Side-chain swaps in a minibinder for a bacterial PD(D/E)XK endonuclease domain-containing protein

Target: MNAMIERTKQHIGKAGELLVQYKLVKYGIDSSSMTTDSGIDLVAYSPRNLKAYTIQVKTQEKPTPGGGKGKLAISWYLKEHCPADLIAVIDLSSDSVWLFTYIEFVELAQQYSANGVYHLYMYVDESVKTKKAVALKRQFSKYLLEERVKTFF

Starting binder: MKPTSEMTPEEKRRLVRRLILALAAAAEASGEQPFDPAAGLHGASDEDEEYAKEPMVDVDDLKAALRRHDQ

Folding the sequences together gives this model.
């Protein structure tokens, strides 16, 4: 591995956006990036629904130790009142994309802050025992983009 | 104290902030730690790094605290 080229935050964010677009076009869903940052990163057009959907993309490079006892997990933050219809969260290390509506993200997020920020996390370590009904990565499989495109677009 | 359904957005925000601080203090006193929100940021935007510095509480605990307030 050559550590001399380190990706910037902009590279990581763009990689997530491109991954979403790549996966969407595999299912015939065209999309475009937004010119400016307005809390919406992509617009996707559904030819089946004759409708455009706005998407906010949230990207993490990889899981890390976190969440009690340093267990491996990945997580994303979302400010409340996000203007996008859909929230895409990405784990670049596994090329995974989960797609939520705003309401689904809010309902699934396990943590919240005084400044109106939702935090949704997934334990990647399958050995984690948690009292949360939904917190293990495998429990989110129905939100994977590949599953969501079957009924949503 | 009036129920949350009768509060303005500003009043609710103040109540929620107070409850979050109380929940965070109780968790610290008990030694229980839920998911550590600051751990493991990887290429997160500057905005998300700032969000990770905020005290985070379990939403189920916050909902329970809000229900107790409304009783």
């Amino acid at each position: 591995m050559n550590a001399m080229i380190e990706r910037t935050k902009q590279h990581i964010g763009k990689a997530g956006e491109l991954l979403v677009q790549y996966k969407l076009v595999k299912y015939g869903i065209d999309s475009s990036s937004m010119t400016t940052d307005s809390g919406i990163d992509l617009v996707a057009y559904s030819p089946r629904n004759l409708k455009a959907y706005t998407i906010q993309v949230k990207t993490q490079e990889k899981p890390t130790p976190g969440g009690g006892k340093g267990k491996l997990a990945i997580s994303w933050y979302l400010k409340e009142h996000c203007p996008a219809d859909l929230i895409a969260v990405i784990d670049l290390s596994s090329d995974s994309v989960w797609l939520f509506t705003y309401i689904e993200f809010v309902e699934l997020a396990q943590q919240y802050s005084a400044n109106g920020v939702y935090h949704l996390y997934m334990y990647v370590d399958e050995s984690v025992k948690t009292k949360k009904a939904v917190a293990l990565k495998r429990q989110f499989s129905k939100y994977l983009l590949e599953e969501r495109v079957k009924t949503f677009f | 104290m009036k129920p949350t359904s009768e509060m303005t957005p500003e009043e609710k925000r103040r109540l929620v902030r107070r409850l979050i601080l109380a929940l965070a203090a109780a968790a610290e006193a008990s030694g229980e730690q839920p998911f550590d929100p600051a751990a493991g940021l990887h290429g997160a935007s500057d905005e998300d790094e700032e969000y990770a510095k905020e005290p985070m509480v379990d939403v189920d605990d916050l909902k329970a605290a809000l229900r107790r307030h409304d009783q």

The target site combined strands bearing aromatic residues (Y77, Y112, H119, Y121, Y123), a glycine-rich loop (G66 to G68) and outlying lysines (K9, K58, K132). All structures and effects on binding here were computed, and none was measured.

1. Introducing P to E at position 34 and M to W at position 56 improved predicted binding. In a binder loop, E34 hydrogen-bonded to target Y123 and T130, where proline had made little contact. On the binder's strand, the broad W56 ring kept methionine's partners and added target Y77, V117 and Y118. Either swap could have helped, and both were kept.

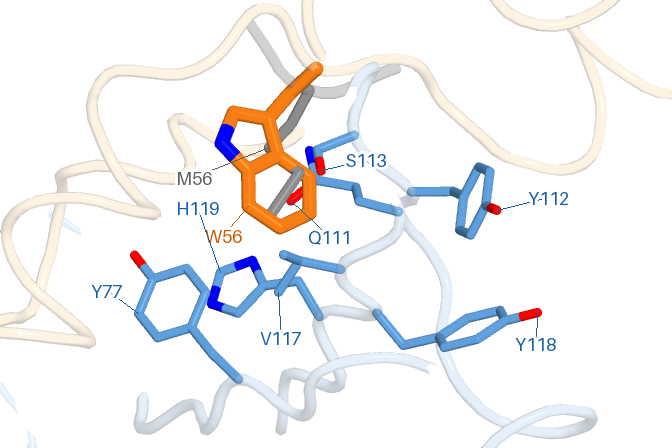
M to W at position 56 beside target Y77, Y112 and H119, with the old side chain gray, the new one orange and target residues blue. The close-ups each come from a single predicted structure, whose polar contacts are dashed; the text follows the consensus of the predictions, so the two can differ.

2. With F to Y at position 35 and P to Y at position 37, the interface was predicted to bind worse. Y35 lost phenylalanine's packing on target G67, G68 and S75, while Y37 merely kept a backbone bond to target Y77. The added hydroxyls found no partners, which may have cost binding.

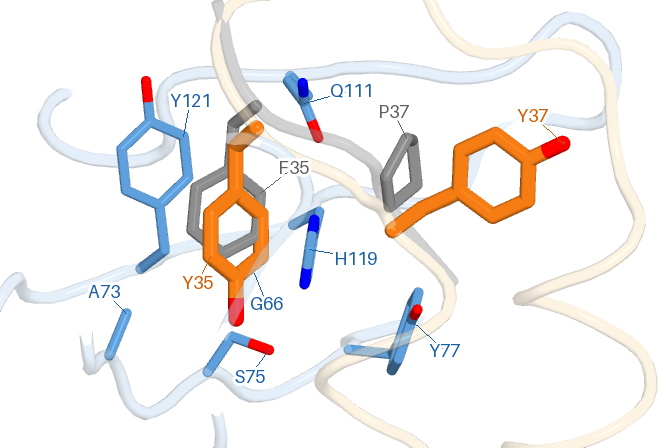
F to Y at position 35 and P to Y at position 37, with target S75, Y77 and H119.

3. Swapping F to Y at position 35, E to R at position 49 and E to R at position 54 seemed to hurt predicted binding badly. Y35 kept most contacts, but R49 replaced a salt bridge to target K9 with like charges side by side. R54 lost target S113 and N115. Repulsion plausibly contributed.

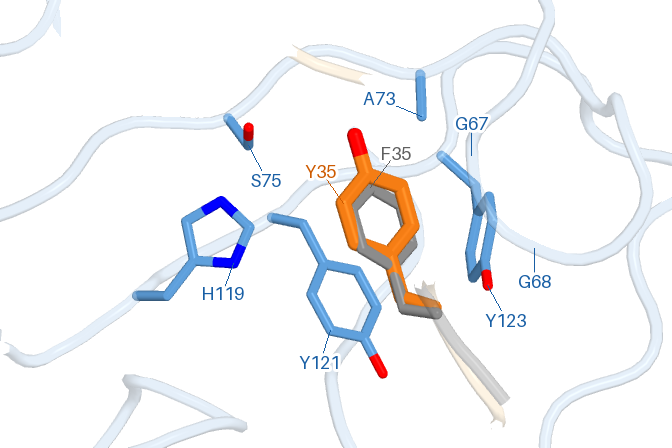
F to Y at position 35, with target A73, H119 and Y123.

4. Predicted binding with A to V at position 39 and D to S at position 60 fell far behind the best design so far. Valine, like alanine, lay against target G66, but neutral serine gave up the salt bridge to target K132. Lost charge or the bulkier, branched valine might have been responsible.

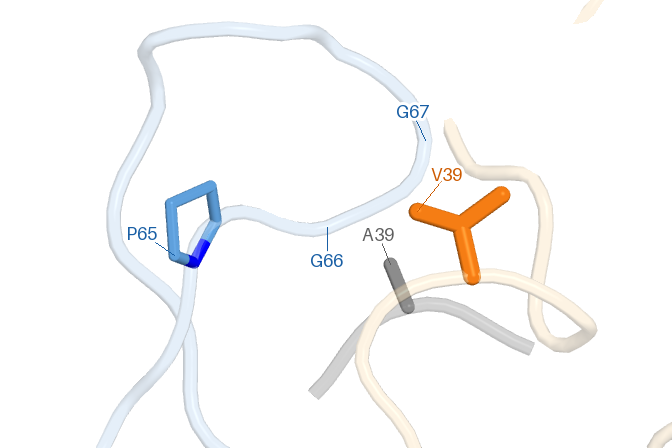
A to V at position 39, with target P65, G66 and G67.

5. Following R to E at position 17 and D to R at position 58, the target was predicted to be bound much more weakly. The binder's first helix lost its hydrogen bonds to target A114 and N115, and its strand lost a salt bridge to target K132. Each charge reversal removed a plausible anchor.

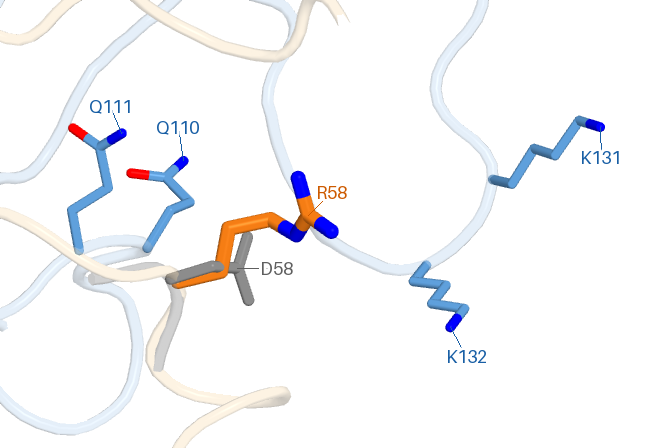
D to R at position 58, with target Q110, Q111 and K132.

6. Given H to S at position 42, E to G at position 54 and V to I at position 59, predicted binding stayed level. S42 loosened from target K62 and T64, and G54 held only a backbone bond to target N115. The larger I59 added target A109, Y112 and Y118, perhaps offsetting those losses. The swaps were not kept.

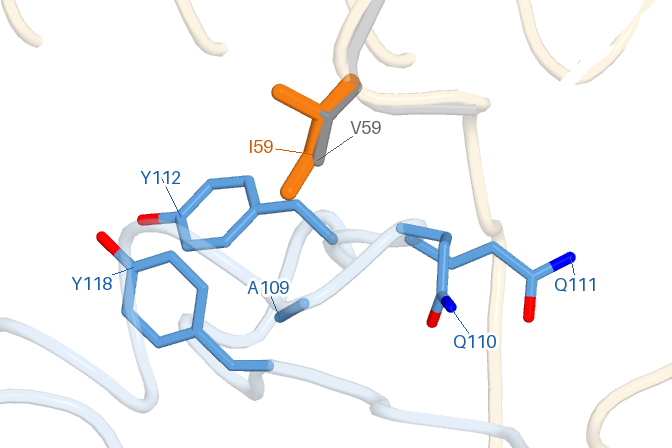
V to I at position 59, with target A109, Y112 and Y118.

7. Introducing G to H at position 43 and D to E at position 60 produced no clear predicted shift, and neither was kept. Histidine packed on target I12 and hydrogen-bonded to target E61, while E60 lost the bridge to target K132. That bridge was apparently dispensable here, or compensated for.

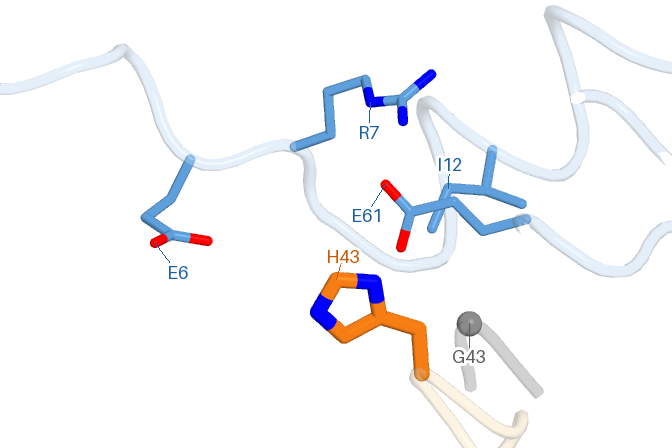
G to H at position 43, with target I12 and E61.

8. For the mutant with E to A at position 34 and Y to A at position 51, modelled binding was far worse. A34 could not hydrogen-bond to target Y123 and T130. In the binder's third helix, A51 still touched target V117 but no longer Y77. Both losses probably mattered.

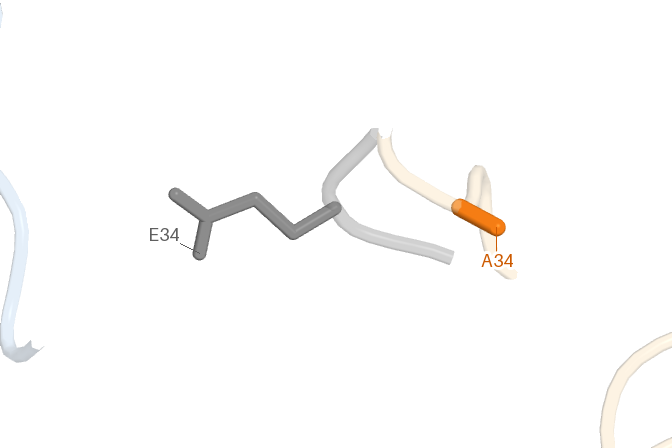
E to A at position 34, with the old binder laid onto the new pose and no target residue near enough to draw.

9. Swapping E to P at position 34 and L to A at position 41 appeared to hurt predicted binding. Alanine retained leucine's contact with target Y77, whereas the restored proline lost the bonds to target Y123 and T130, making it the likelier cause.

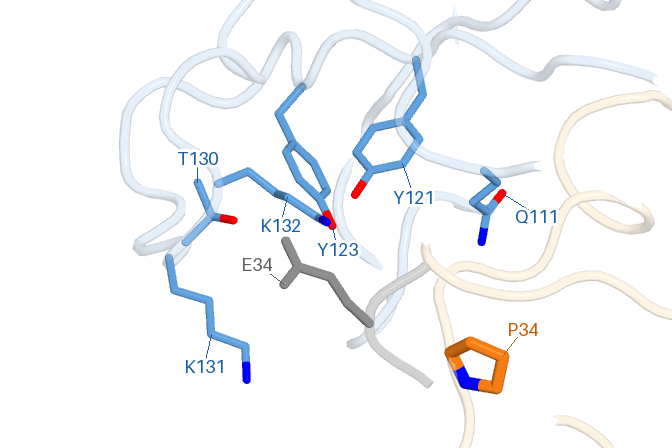
E to P at position 34, with target Y121, Y123 and T130.

10. Computed binding with Y to S at position 51, E to L at position 54 and D to N at position 61 trailed the best design so far by a wide margin. S51 lost target Y77, and nonpolar L54 lost the hydrogen bond to target S113. Binder position 61 had no steady contact either way. Again, removing the binder's Y51 ring accompanied a large decline.

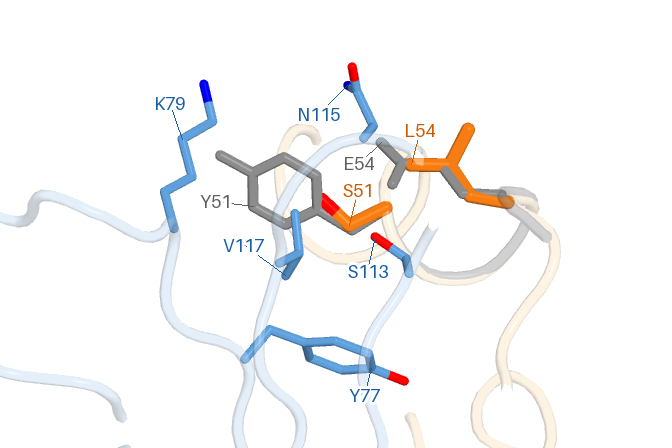
Y to S at position 51 and E to L at position 54, with target Y77, S113 and V117.

11. After E to N at position 34 and A to M at position 52, the target was expected to be bound less well. Methionine gained packing on target Y77, but the shorter, uncharged asparagine missed target Y123 and T130. Polarity alone seemed insufficient at binder position 34.

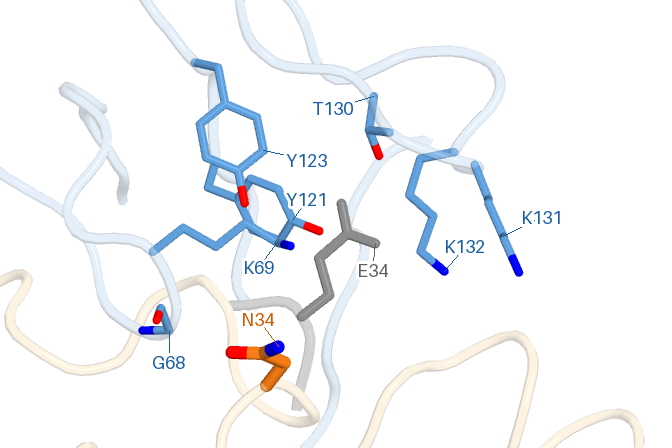
E to N at position 34, with target G68, Y123 and T130.

12. Given P to L at position 55, W to Y at position 56 and D to H at position 58, predicted binding dropped sharply. The original residues had engaged target A114, the patch around Y112, and K132, respectively. The mutant could not be placed reliably, so its contacts offered no explanation.

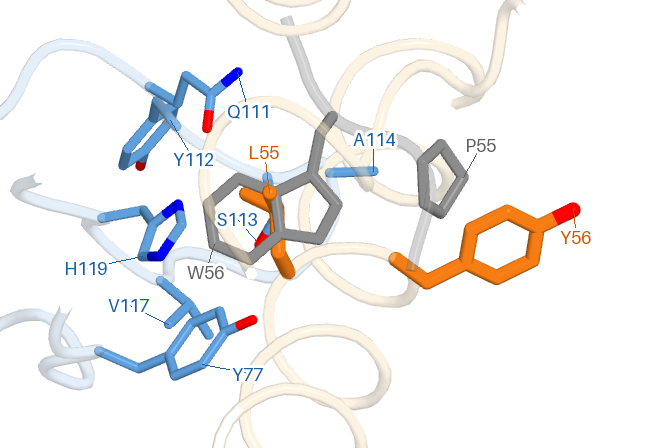
P to L at position 55 and W to Y at position 56, laid onto the earlier pose beside target Y112, A114 and H119.

13. Introducing F to I at position 35, P to F at position 37 and E to Q at position 49 brought a predicted decline. Lacking a flat ring, I35 lost packing that included target A73, S75 and H119, and neutral Q49 lost the bridge to target K9. F37's new packing around target Y77 and H119 apparently did not compensate.

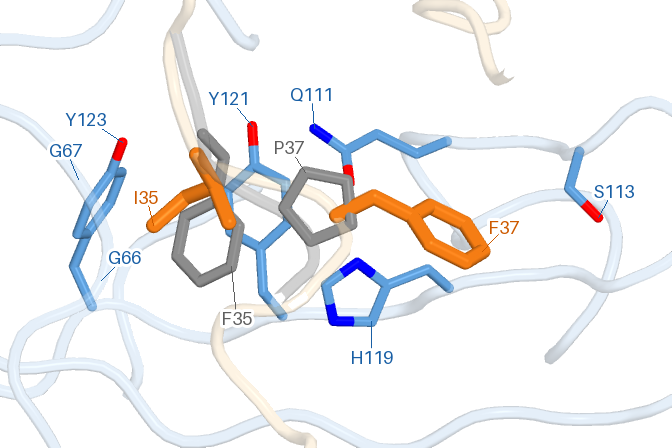
F to I at position 35 and P to F at position 37, with target H119, Y121 and Y123.

14. With E to R at position 28, G to A at position 40 and L to A at position 41, the interface was predicted to bind better. R28 had no steady contact, both alanines only grazed the target, and glycine's backbone bond to target T64 disappeared. Nearby, however, binder Q33, E34 and D36 gained hydrogen bonds to target K69, Y121 and G67, respectively. Helix-favoring A40 may have helped settle this region. All three swaps were kept.

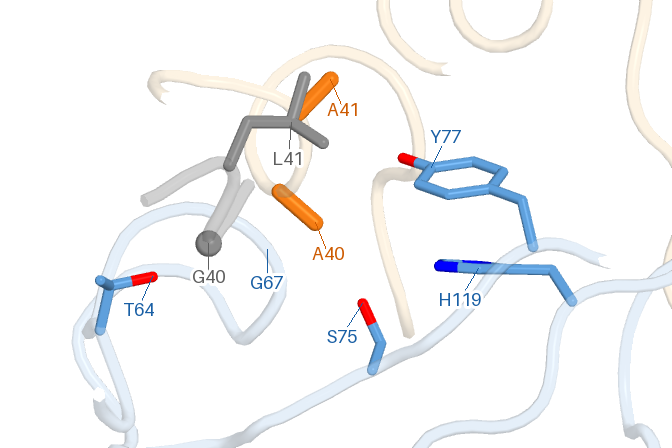
G to A at position 40 and L to A at position 41, with target T64, G67 and Y77.

15. Swapping D to E at position 36, D to Y at position 46 and A to G at position 52 looked harmful to predicted binding. E36 preserved the backbone bond to target G67. Y46 traded a salt bridge with target K9 for packing, and G52 nearly lost target Y77 and may have loosened its own helix.

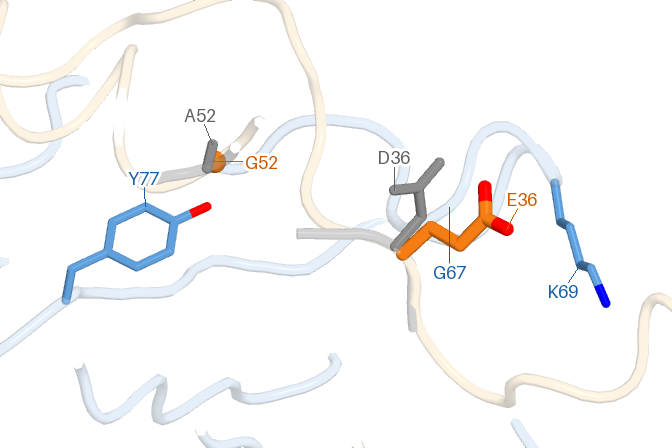
D to E at position 36 and A to G at position 52, with target G67, K69 and Y77.

16. Predicted binding with A to R at position 38 and A to K at position 44 surpassed that of the best design so far. R38 made no steady contact. The long loop lysine kept alanine's backbone bond to target K9, added hydrogen bonds to target Q60 and S75, and packed on target Y77. It was the likelier contributor, though never tested alone. Both were kept.

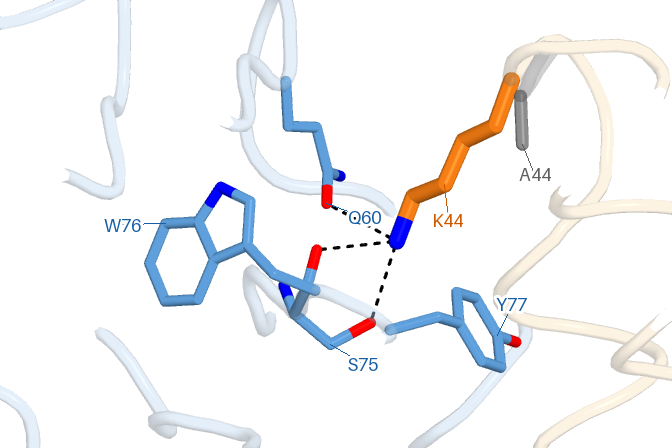
A to K at position 44, with target Q60, S75 and Y77.

17. Following E to Y at position 34, D to R at position 48 and D to R at position 60, much weaker binding was predicted. Y34 lost glutamate's hydrogen-bond network. The arginines gave up salt bridges to target K58 and K132, although R60 bonded to target K131's backbone. Positive charge probably suited these lysine patches poorly.

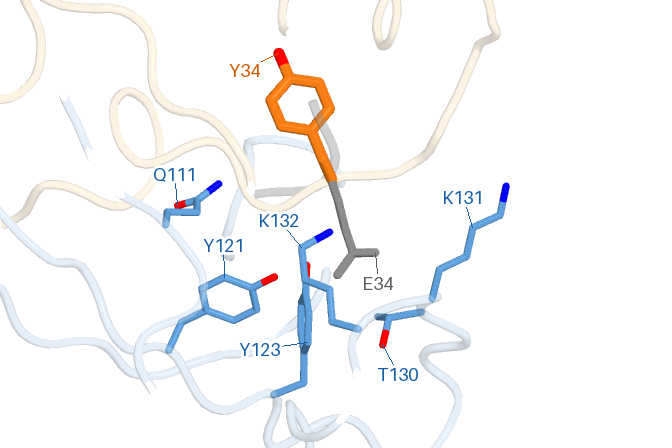
E to Y at position 34, with target Y121, Y123 and T130.

18. Given P to R at position 37, E to A at position 54 and V to T at position 59, predicted binding fell steeply. R37 lost target Y77 and Q111, and A54 lost target S113, while threonine added bonds to the backbone of target A109 and Q110. Because binder position 54 had tolerated glycine, suspicion fell more on replacing the rigid proline.

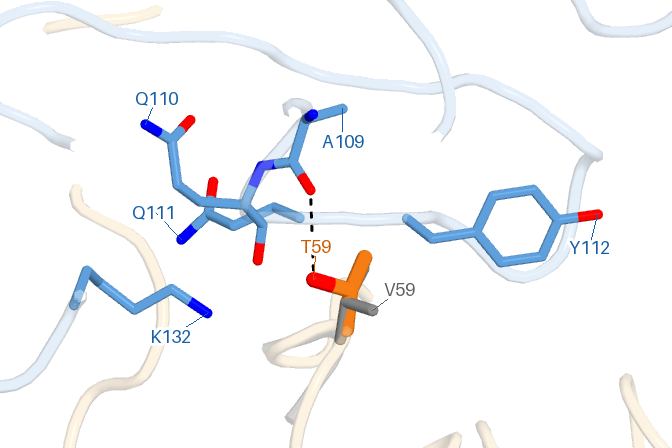
V to T at position 59, with target A109, Q110 and Y112.

Mutant 16 was the best overall, carrying the swaps from mutants 1, 14 and 16, and was predicted to bind far better than the start.

Final binder: MKPTSEMTPEEKRRLVRRLILALAAAARASGEQEFDPRAAAHGKSDEDEEYAKEPWVDVDDLKAALRRHDQ

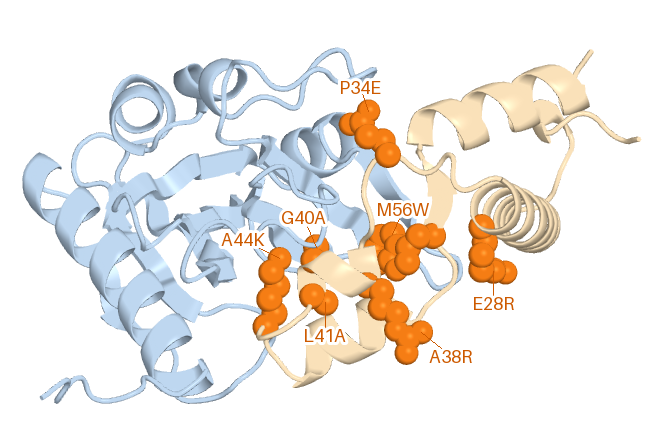
The final complex, with the target pale blue, the binder pale orange and side chains that differ from the start as orange spheres.

Since swaps came in groups, the lessons for single positions were inferences. The predictions favored aromatic binder residues F35, Y51 and W56 against the target's strands, and a rigid P37. They favored glutamate at binder position 34 for target Y121, Y123 and T130, lysine at 44 for target Q60 and S75, and arginine at 17 for target A114 and N115. Acidic binder residues suited the target's lysines: D46 and E49 for K9, D48 for K58, and D58 for K132. The changes to avoid were replacing binder E34 or F35, shrinking binder Y51, and neutralizing or reversing the charges that faced those lysines.